Student: What chemical problem does this site pose? The target is a DUF2958 domain-containing protein from Promicromonosporaceae, and the binder is a 77-residue minibinder.

Target sequence: MSANEHPVNMGGAMGQSNVLPETQRRLRGHNFYPPKAQRAAVPALGASAGEALEEKVVHLHYFLGSADWFIVEVDWTTGEGWGFADLGLGHGEWGYIALTELEELRTTRGLPQVVERELDWEPVPFGQTRAARAAR

Starting binder: AAEEAEEFLRGVLRSRRYGGQLRFLLDIARSSRDPEEKRRYISIMVEYAYNKYVRRGILEGVSREDLRKALEELVAE

Co-folded model of the target and the binder:
Amino acid sequence: MSANEHPVNMGGAMGQSNVLPETQRRLRGHNFYPPKAQRAAVPALGASAGEALEEKVVHLHYFLGSADWFIVEVDWTTGEGWGFADLGLGHGEWGYIALTELEELRTTRGLPQVVERELDWEPVPFGQTRAARAAR
Amino acid sequence: AAEEAEEFLRGVLRSRRYGGQLRFLLDIARSSRDPEEKRRYISIMVEYAYNKYVRRGILEGVSREDLRKALEELVAE
């Protein structure tokens, strides 16, 4: 019996092709996930662990209303991110941020709204963002 | 001023890459046949634009009322 007799991955094609689906693209007006070339520039989870928080580079910025999510690291196979979430209360928290949940998030009152990606975002150290004041 | 807000929003709508969901919100509000529903949609769009453009410093010196007047014009088209 060879070492390659793993069960055939029944979800292999599905998992490879649809891990990060776009479910709100029409309402959002742009892609939630950046182009694949830009994804390569984002560190994997844990890769920036040795850097001080204010020096970690924010590669992506998402927003909804007064809430902001500043993303430093992403595992693109799962959509799990890590960064700083500021929900509009004057302070925020560092932690894991599920991009798949943000992609699907949709307000339920009145006219529905979705999380947007800041398309003109230039990667910048967290300490240079306005959210850095709230983190201190 | 309302005129500045309107000019800015028209510029954003011409930029298909950068309009975000504003175009779809506008289309939904334009298609509403209930005047009260349309007013509610305009109010939601005012907060959307204020948070996206004014709070973030992209559009300065524009009030929520300026945005309301501009959005009322855009929805009426």

Tutor: The site mixes greasy side chains, acids and exposed backbone. A binder has to cover the target's L27, F63 and L111 while offering polar partners to its D68, E116 and D120, since burying a charge without a partner is costly. All the structures and binding effects here are computed, and none is measured.

Student: Taking the starting binder as the reference, how does I28L with R55N rate?

Tutor: The pair is predicted to hurt badly, leaving no reliable bound structure. In the reference, the binder's I28 rests against the target's L111, while its R55 lies along the target's S66 and forms a salt bridge with D68, near the like-charged R130. Leucine branches differently, and asparagine is short and uncharged. Either swap could be responsible.

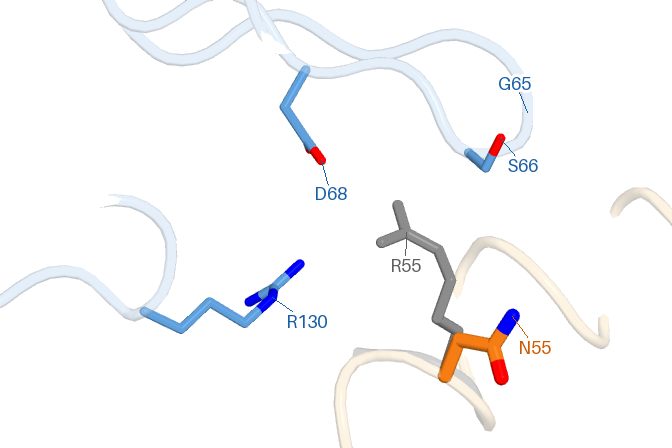
R55N laid onto the earlier pose near the target's G65, S66, D68 and R130, with the old side chain gray, the new one orange and target residues blue. Throughout, dashed lines are the polar contacts of just the one model drawn; the text goes by what most predictions agree on, which may be fewer bonds.

Student: Does Q21L do anything to binding?

Tutor: Yes, it greatly weakens predicted binding, and the binder has no settled placement. Q21, in the binder's second helix, touches the target's L27, R28 and E116, and hydrogen bonds to E116 and the backbones of R28 and V114. Leucine has no amide, so it probably leaves polar groups there unsatisfied.

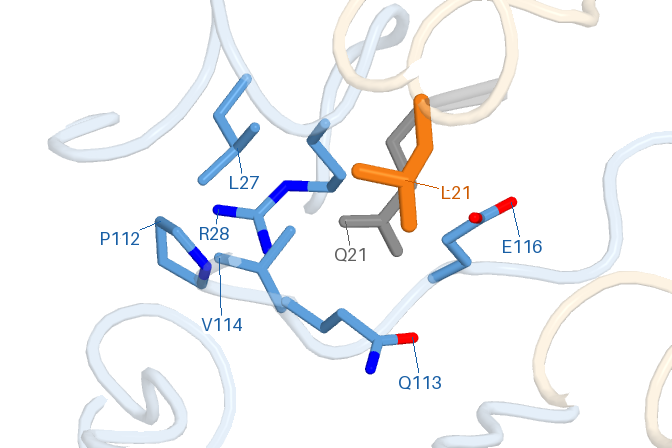
Q21L laid onto the earlier pose among the target's L27, R28, P112, Q113, V114 and E116.

Student: What is expected of R17A relative to the reference?

Tutor: Binding is likely comparable. This binder loop position only grazes the target's L119 with either side chain, so the arginine seems to add little. The reference stays.

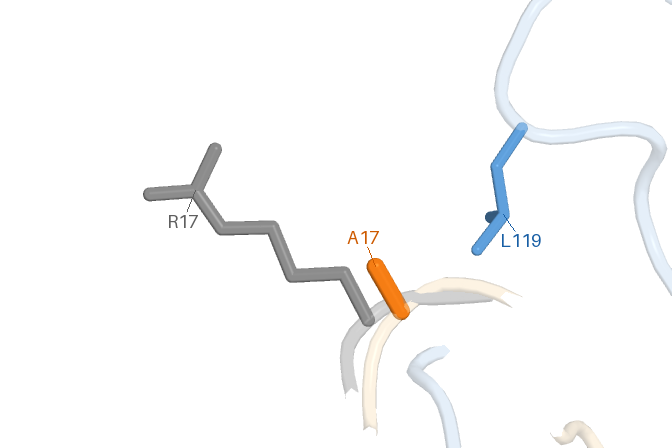
R17A beside the target's L119.

Student: I need a binder at least as good as the reference. Does Y41L clear that bar?

Tutor: No, it is predicted to fall short. Y41, in the binder's third helix, helps cover the target's L111. The variant's placement is uncertain, but leucine may lack the ring's reach and breadth.

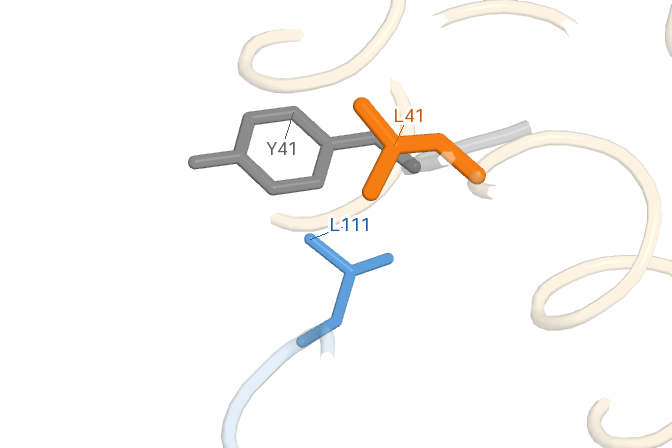
Y41L beside the target's L111.

Student: Is E37R likely to hurt the interaction?

Tutor: Yes, it likely does, and no dependable complex emerges. E37, also in the binder's third helix, has no steady contact with the target, so the contacts don't explain the cost of reversing its charge.

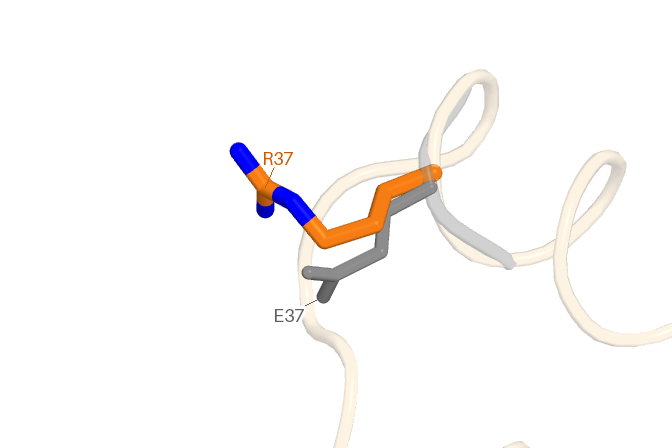
E37R laid onto the earlier pose, with no target residue close enough to draw.

Student: What's the verdict on G11E with Y18K?

Tutor: Favourable: predicted binding improves, and this becomes the reference. Position 11, in the binder's first helix, makes no steady target contact before or after, though glutamate generally suits a helix better than glycine. In the binder's loop, Y18 touches the target's L119 and hydrogen bonds to D120, whereas K18 just brushes D120, bringing a complementary charge. The binder's R56 also trades its salt bridge with the target's E118 for hydrogen bonds to the backbone of G65 and A67. Neither swap can take the credit alone.

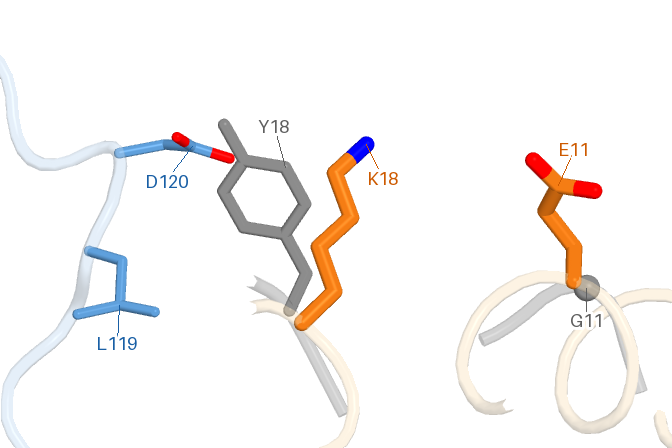
Y18K and G11E, with the target's L119 and D120.

Student: How would you rate K18E with F24I?

Tutor: It hurts heavily in the prediction, with no trustworthy binding arrangement. The binder's new glutamate would sit near the target's D120, where repulsion is plausible. In the second helix, isoleucine removes the ring that F24 sets against the target's L27. The two effects can't be separated.

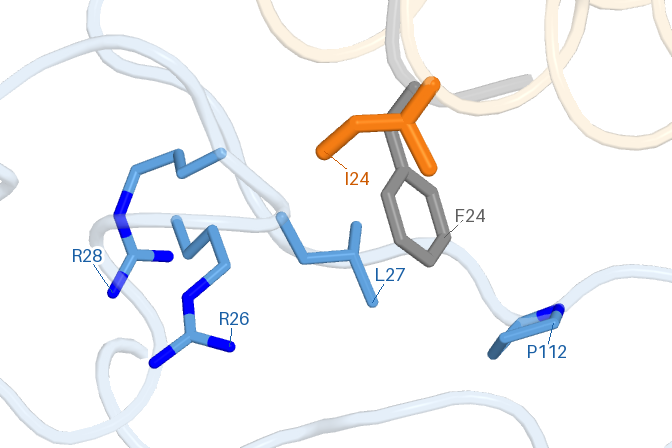
F24I laid onto the earlier pose near the target's R26, L27, R28 and P112.

Student: Does I44V with N51M change binding?

Tutor: Yes, it is predicted to weaken it sharply. Both sit in the binder's third helix. V44 keeps isoleucine's contact with the target's L111 but loses G110, and M51 meets the target's G65 as asparagine does. The binder's R56 abandons the target's G65, A67 and D68 for E118, and its R55 comes close to the target's positive R130. That rearrangement may be the cost, but this trial doesn't show which swap drives it.

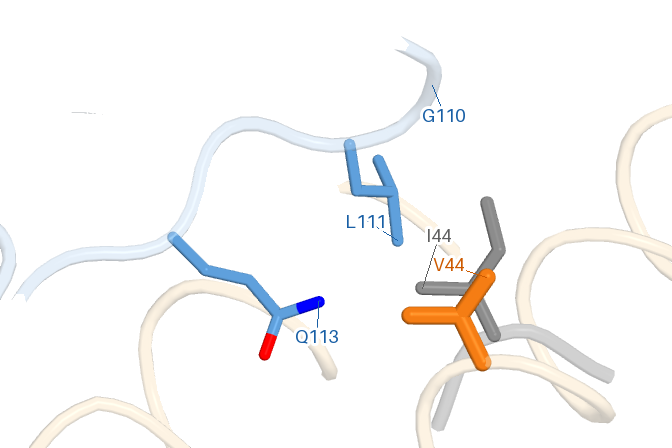
I44V near the target's G110, L111 and Q113.

Student: What outcome is expected for I28V with Y48F?

Tutor: Likely comparable to the reference, which stays. The binder's V28 still reaches the target's L111. In the third helix, F48 lacks the hydroxyl that lets Y48 hydrogen bond to the target's E116, and leans on Q113 instead, while the binder's K52 gains contact with E116. That hydrogen bond looks dispensable, at least in this pairing.

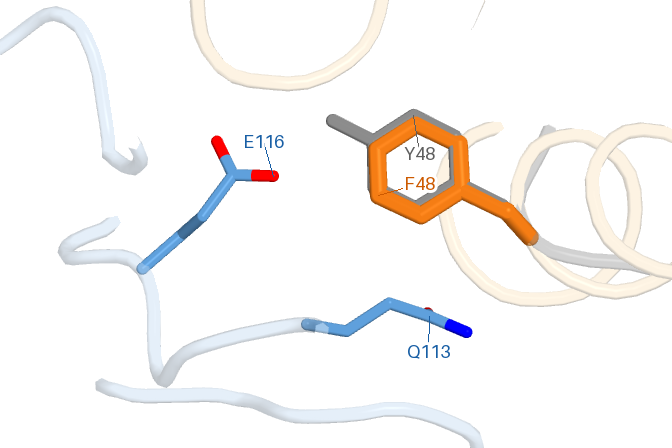
Y48F beside the target's Q113 and E116.

Student: Does Y48E with R55S at least match the reference?

Tutor: No, it is predicted to fall far short, without a convincing complex. Y48E replaces the binder's ring with a negative charge next to the target's E116, which probably repels it. R55S removes the long side chain lying along the target's S66. Both could contribute.

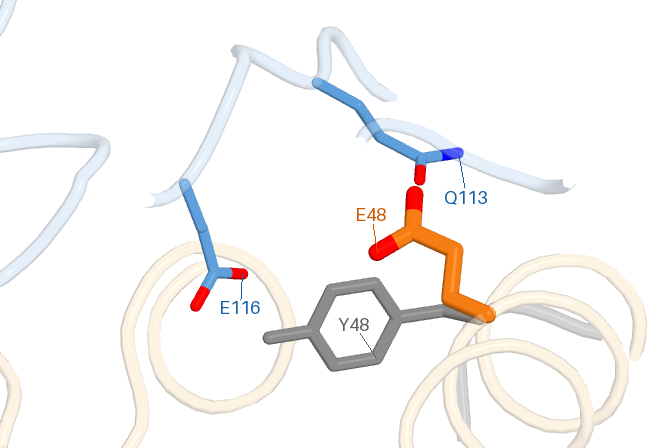
Y48E laid onto the earlier pose beside the target's Q113 and E116.

Student: Would R55M alone harm the interaction?

Tutor: Yes, the predicted harm is large, and the binder's position becomes uncertain. In this reference its R55 simply rests on the target's S66, yet methionine, also long and flexible, can't substitute. I infer that the charged, hydrogen-bonding tip matters near the target's D68. That fits the trials containing asparagine and serine here too.

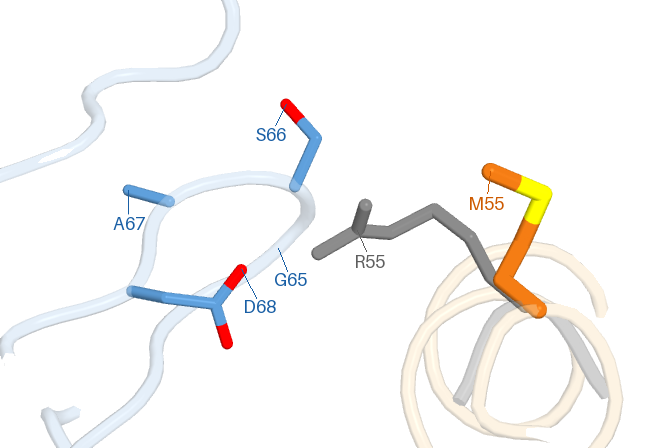
R55M laid onto the earlier pose near the target's G65, S66, A67 and D68.

Student: And the verdict on Q21M?

Tutor: Very unfavourable, with much weaker predicted binding and no reliable placement. Methionine is close to glutamine in size, but can't reproduce the binder's hydrogen bonds to the target's E116 and V114 backbone. Filling the space is apparently not enough.

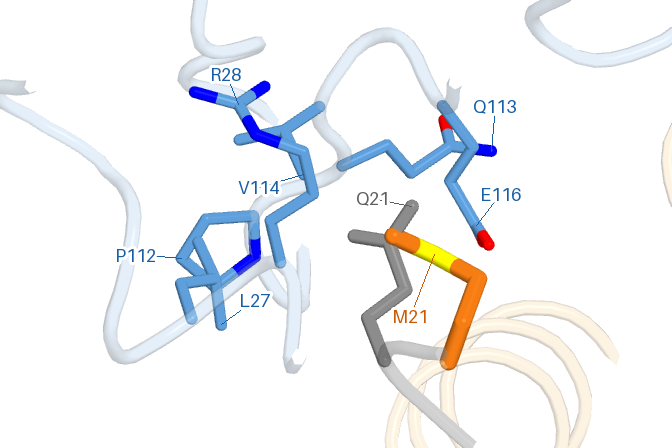
Q21M among the target's L27, R28, P112, Q113, V114 and E116.

Student: Does L25Y help, hurt or make no difference?

Tutor: It hurts, by prediction. Like leucine, the tyrosine in the binder's second helix contacts the target's L111. It even adds a hydrogen bond to the target's P112 backbone, and the binder's Q21 gains a backbone hydrogen bond to E116. The contacts don't explain the loss, though the larger ring may fit less comfortably.

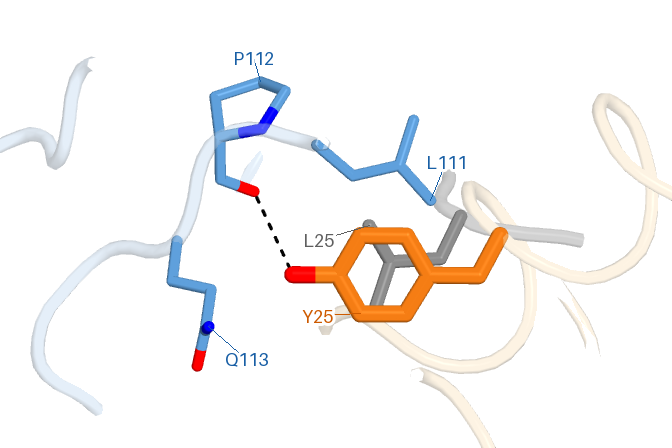
L25Y beside the target's L111, P112 and Q113.

Student: Does Q21F with Y41W have any effect?

Tutor: Yes, computed binding is far weaker, and no clear complex forms. Phenylalanine removes the binder's amide from beside the target's V114 and E116, and tryptophan enlarges the ring against its L111. The first swap resembles the other nonpolar replacements of Q21, so tryptophan's own effect is unknown.

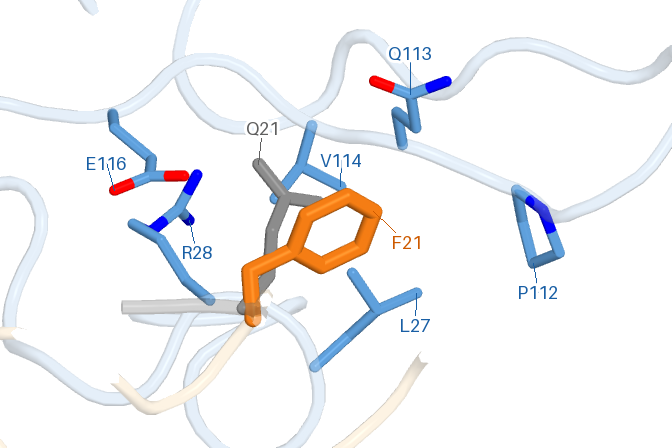
Q21F laid onto the earlier pose among the target's L27, R28, P112, Q113, V114 and E116.

Student: How should R16Q compare with the reference?

Tutor: It is likely to be severely impaired. Both side chains, in the binder's loop, make only glancing contact with the target's G29. The lost positive charge might matter, but the contacts don't account for so large a drop.

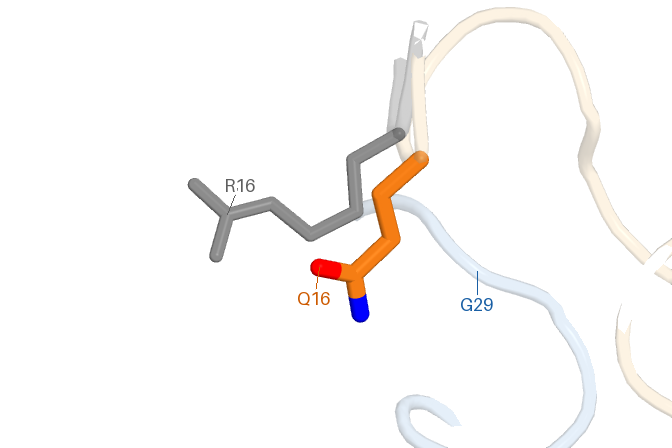
R16Q near the target's G29.

Student: Does R17A clear the bar on the present reference, with E11 and K18 in place?

Tutor: Yes, it is predicted to surpass it, and becomes the reference. The binder gives up R17's contact with the target's L119, but the backbone of A17 hydrogen bonds to the target's H30, and Q21 gains a backbone hydrogen bond to E116. Perhaps the smaller residue lets the loop settle differently. The same swap is neutral in the starting binder, so its benefit seems to depend on the surrounding sequence.

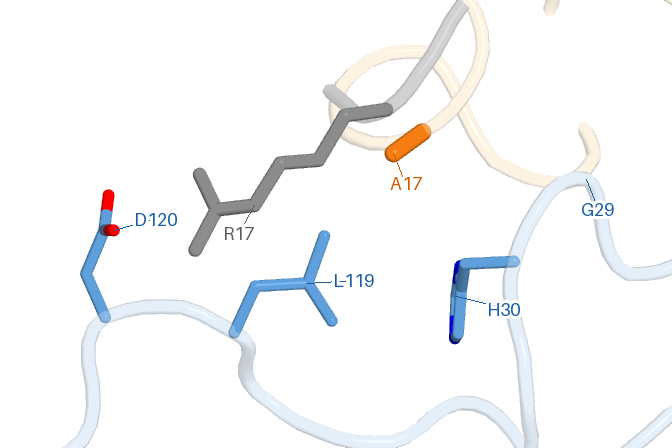
R17A with the target's G29, H30, L119 and D120.

Student: Is Q21L likely to hurt on this new reference?

Tutor: Yes, severely, and again the prediction finds no dependable placement. The binder's Q21 here touches the target's Q113, V114 and E116, hydrogen bonding to the latter two. The altered loop apparently leaves the need for that amide intact.

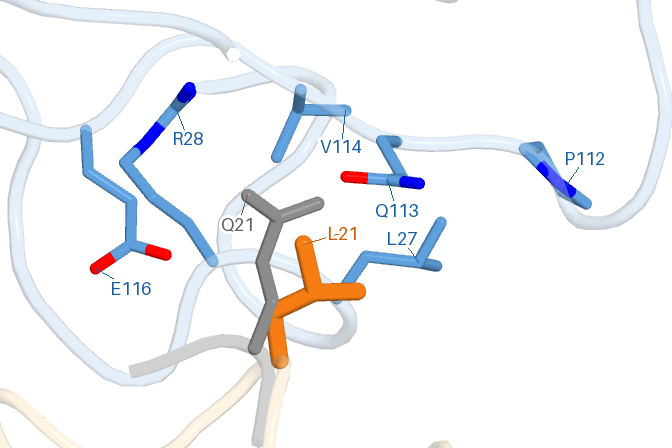
Q21L laid onto the earlier pose amid the target's L27, R28, P112, Q113, V114 and E116.

Student: What's the verdict on I44V by itself?

Tutor: Neutral: predicted binding is about the same, and the reference stays. Either side chain on the binder reaches the target's L111. This points to N51M, or the combination, as the trouble in the earlier pair, although the reference has changed since.

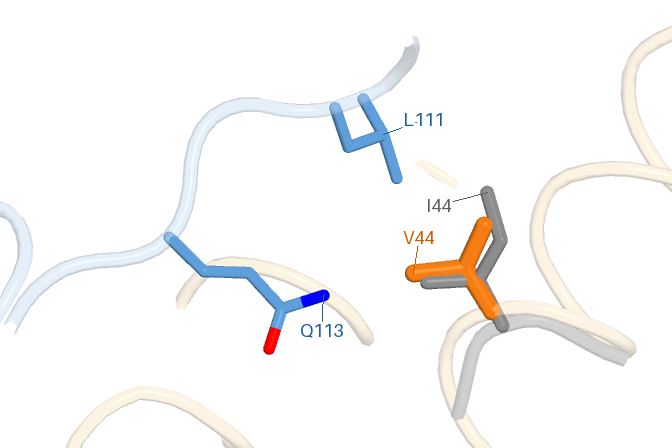
I44V beside the target's L111 and Q113.

Student: How do you rate M45L?

Tutor: It is predicted to help, and is carried forward. M45, in the binder's third helix, has no steady target contact, while leucine lightly touches the target's L111. The binder's K18 gains a salt bridge with the target's D120, its I44 meets G110, and its K52 gains contact with E116. Its Q21 loses some contact with the target's Q113 and V114, plus the backbone hydrogen bond to E116. With so little direct contact, leucine may work by adjusting how the helices sit.

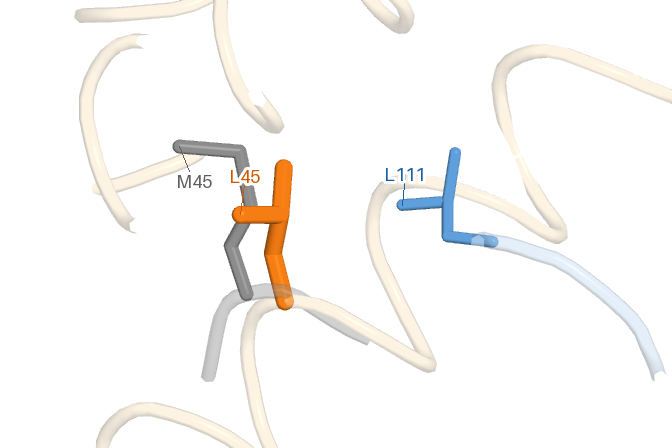
M45L near the target's L111.

Student: Which design is best overall?

Tutor: The one carrying G11E, R17A, Y18K and M45L. It is predicted to bind far better than the start, with a confidently modelled interface.

Final binder: AAEEAEEFLREVLRSRAKGGQLRFLLDIARSSRDPEEKRRYISILVEYAYNKYVRRGILEGVSREDLRKALEELVAE

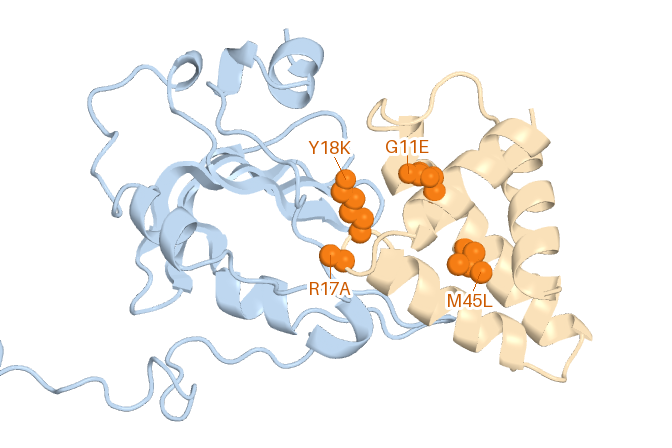
The whole final complex, with the target pale blue, the binder pale orange and side chains that differ from the start as orange spheres.

Student: So what does this target want from a binder?

Tutor: The predictions favor glutamine at binder position 21, hydrogen bonding to the target's E116 and V114 backbone. They favor hydrophobic cover too: the binder's F24 on the target's L27, and its L25, I28, Y41, I44 and L45 around L111. Valine seems tolerated at 28 or 44, as does phenylalanine at 48.

Around the target's acids, they favor positive binder residues: K18 by D120, K52 by E116, and R55 and R56 by the stretch from G65 to D68. They also favor keeping the binder's R16 and E37, for unclear reasons, and alanine at 17 once E11 and K18 are present.

They argue against nonpolar side chains at 21, uncharged ones at 55, tyrosine at 25 and leucine at 41. Glutamate at 18 or 48 and methionine at 51 also look risky, though each appears only alongside another swap.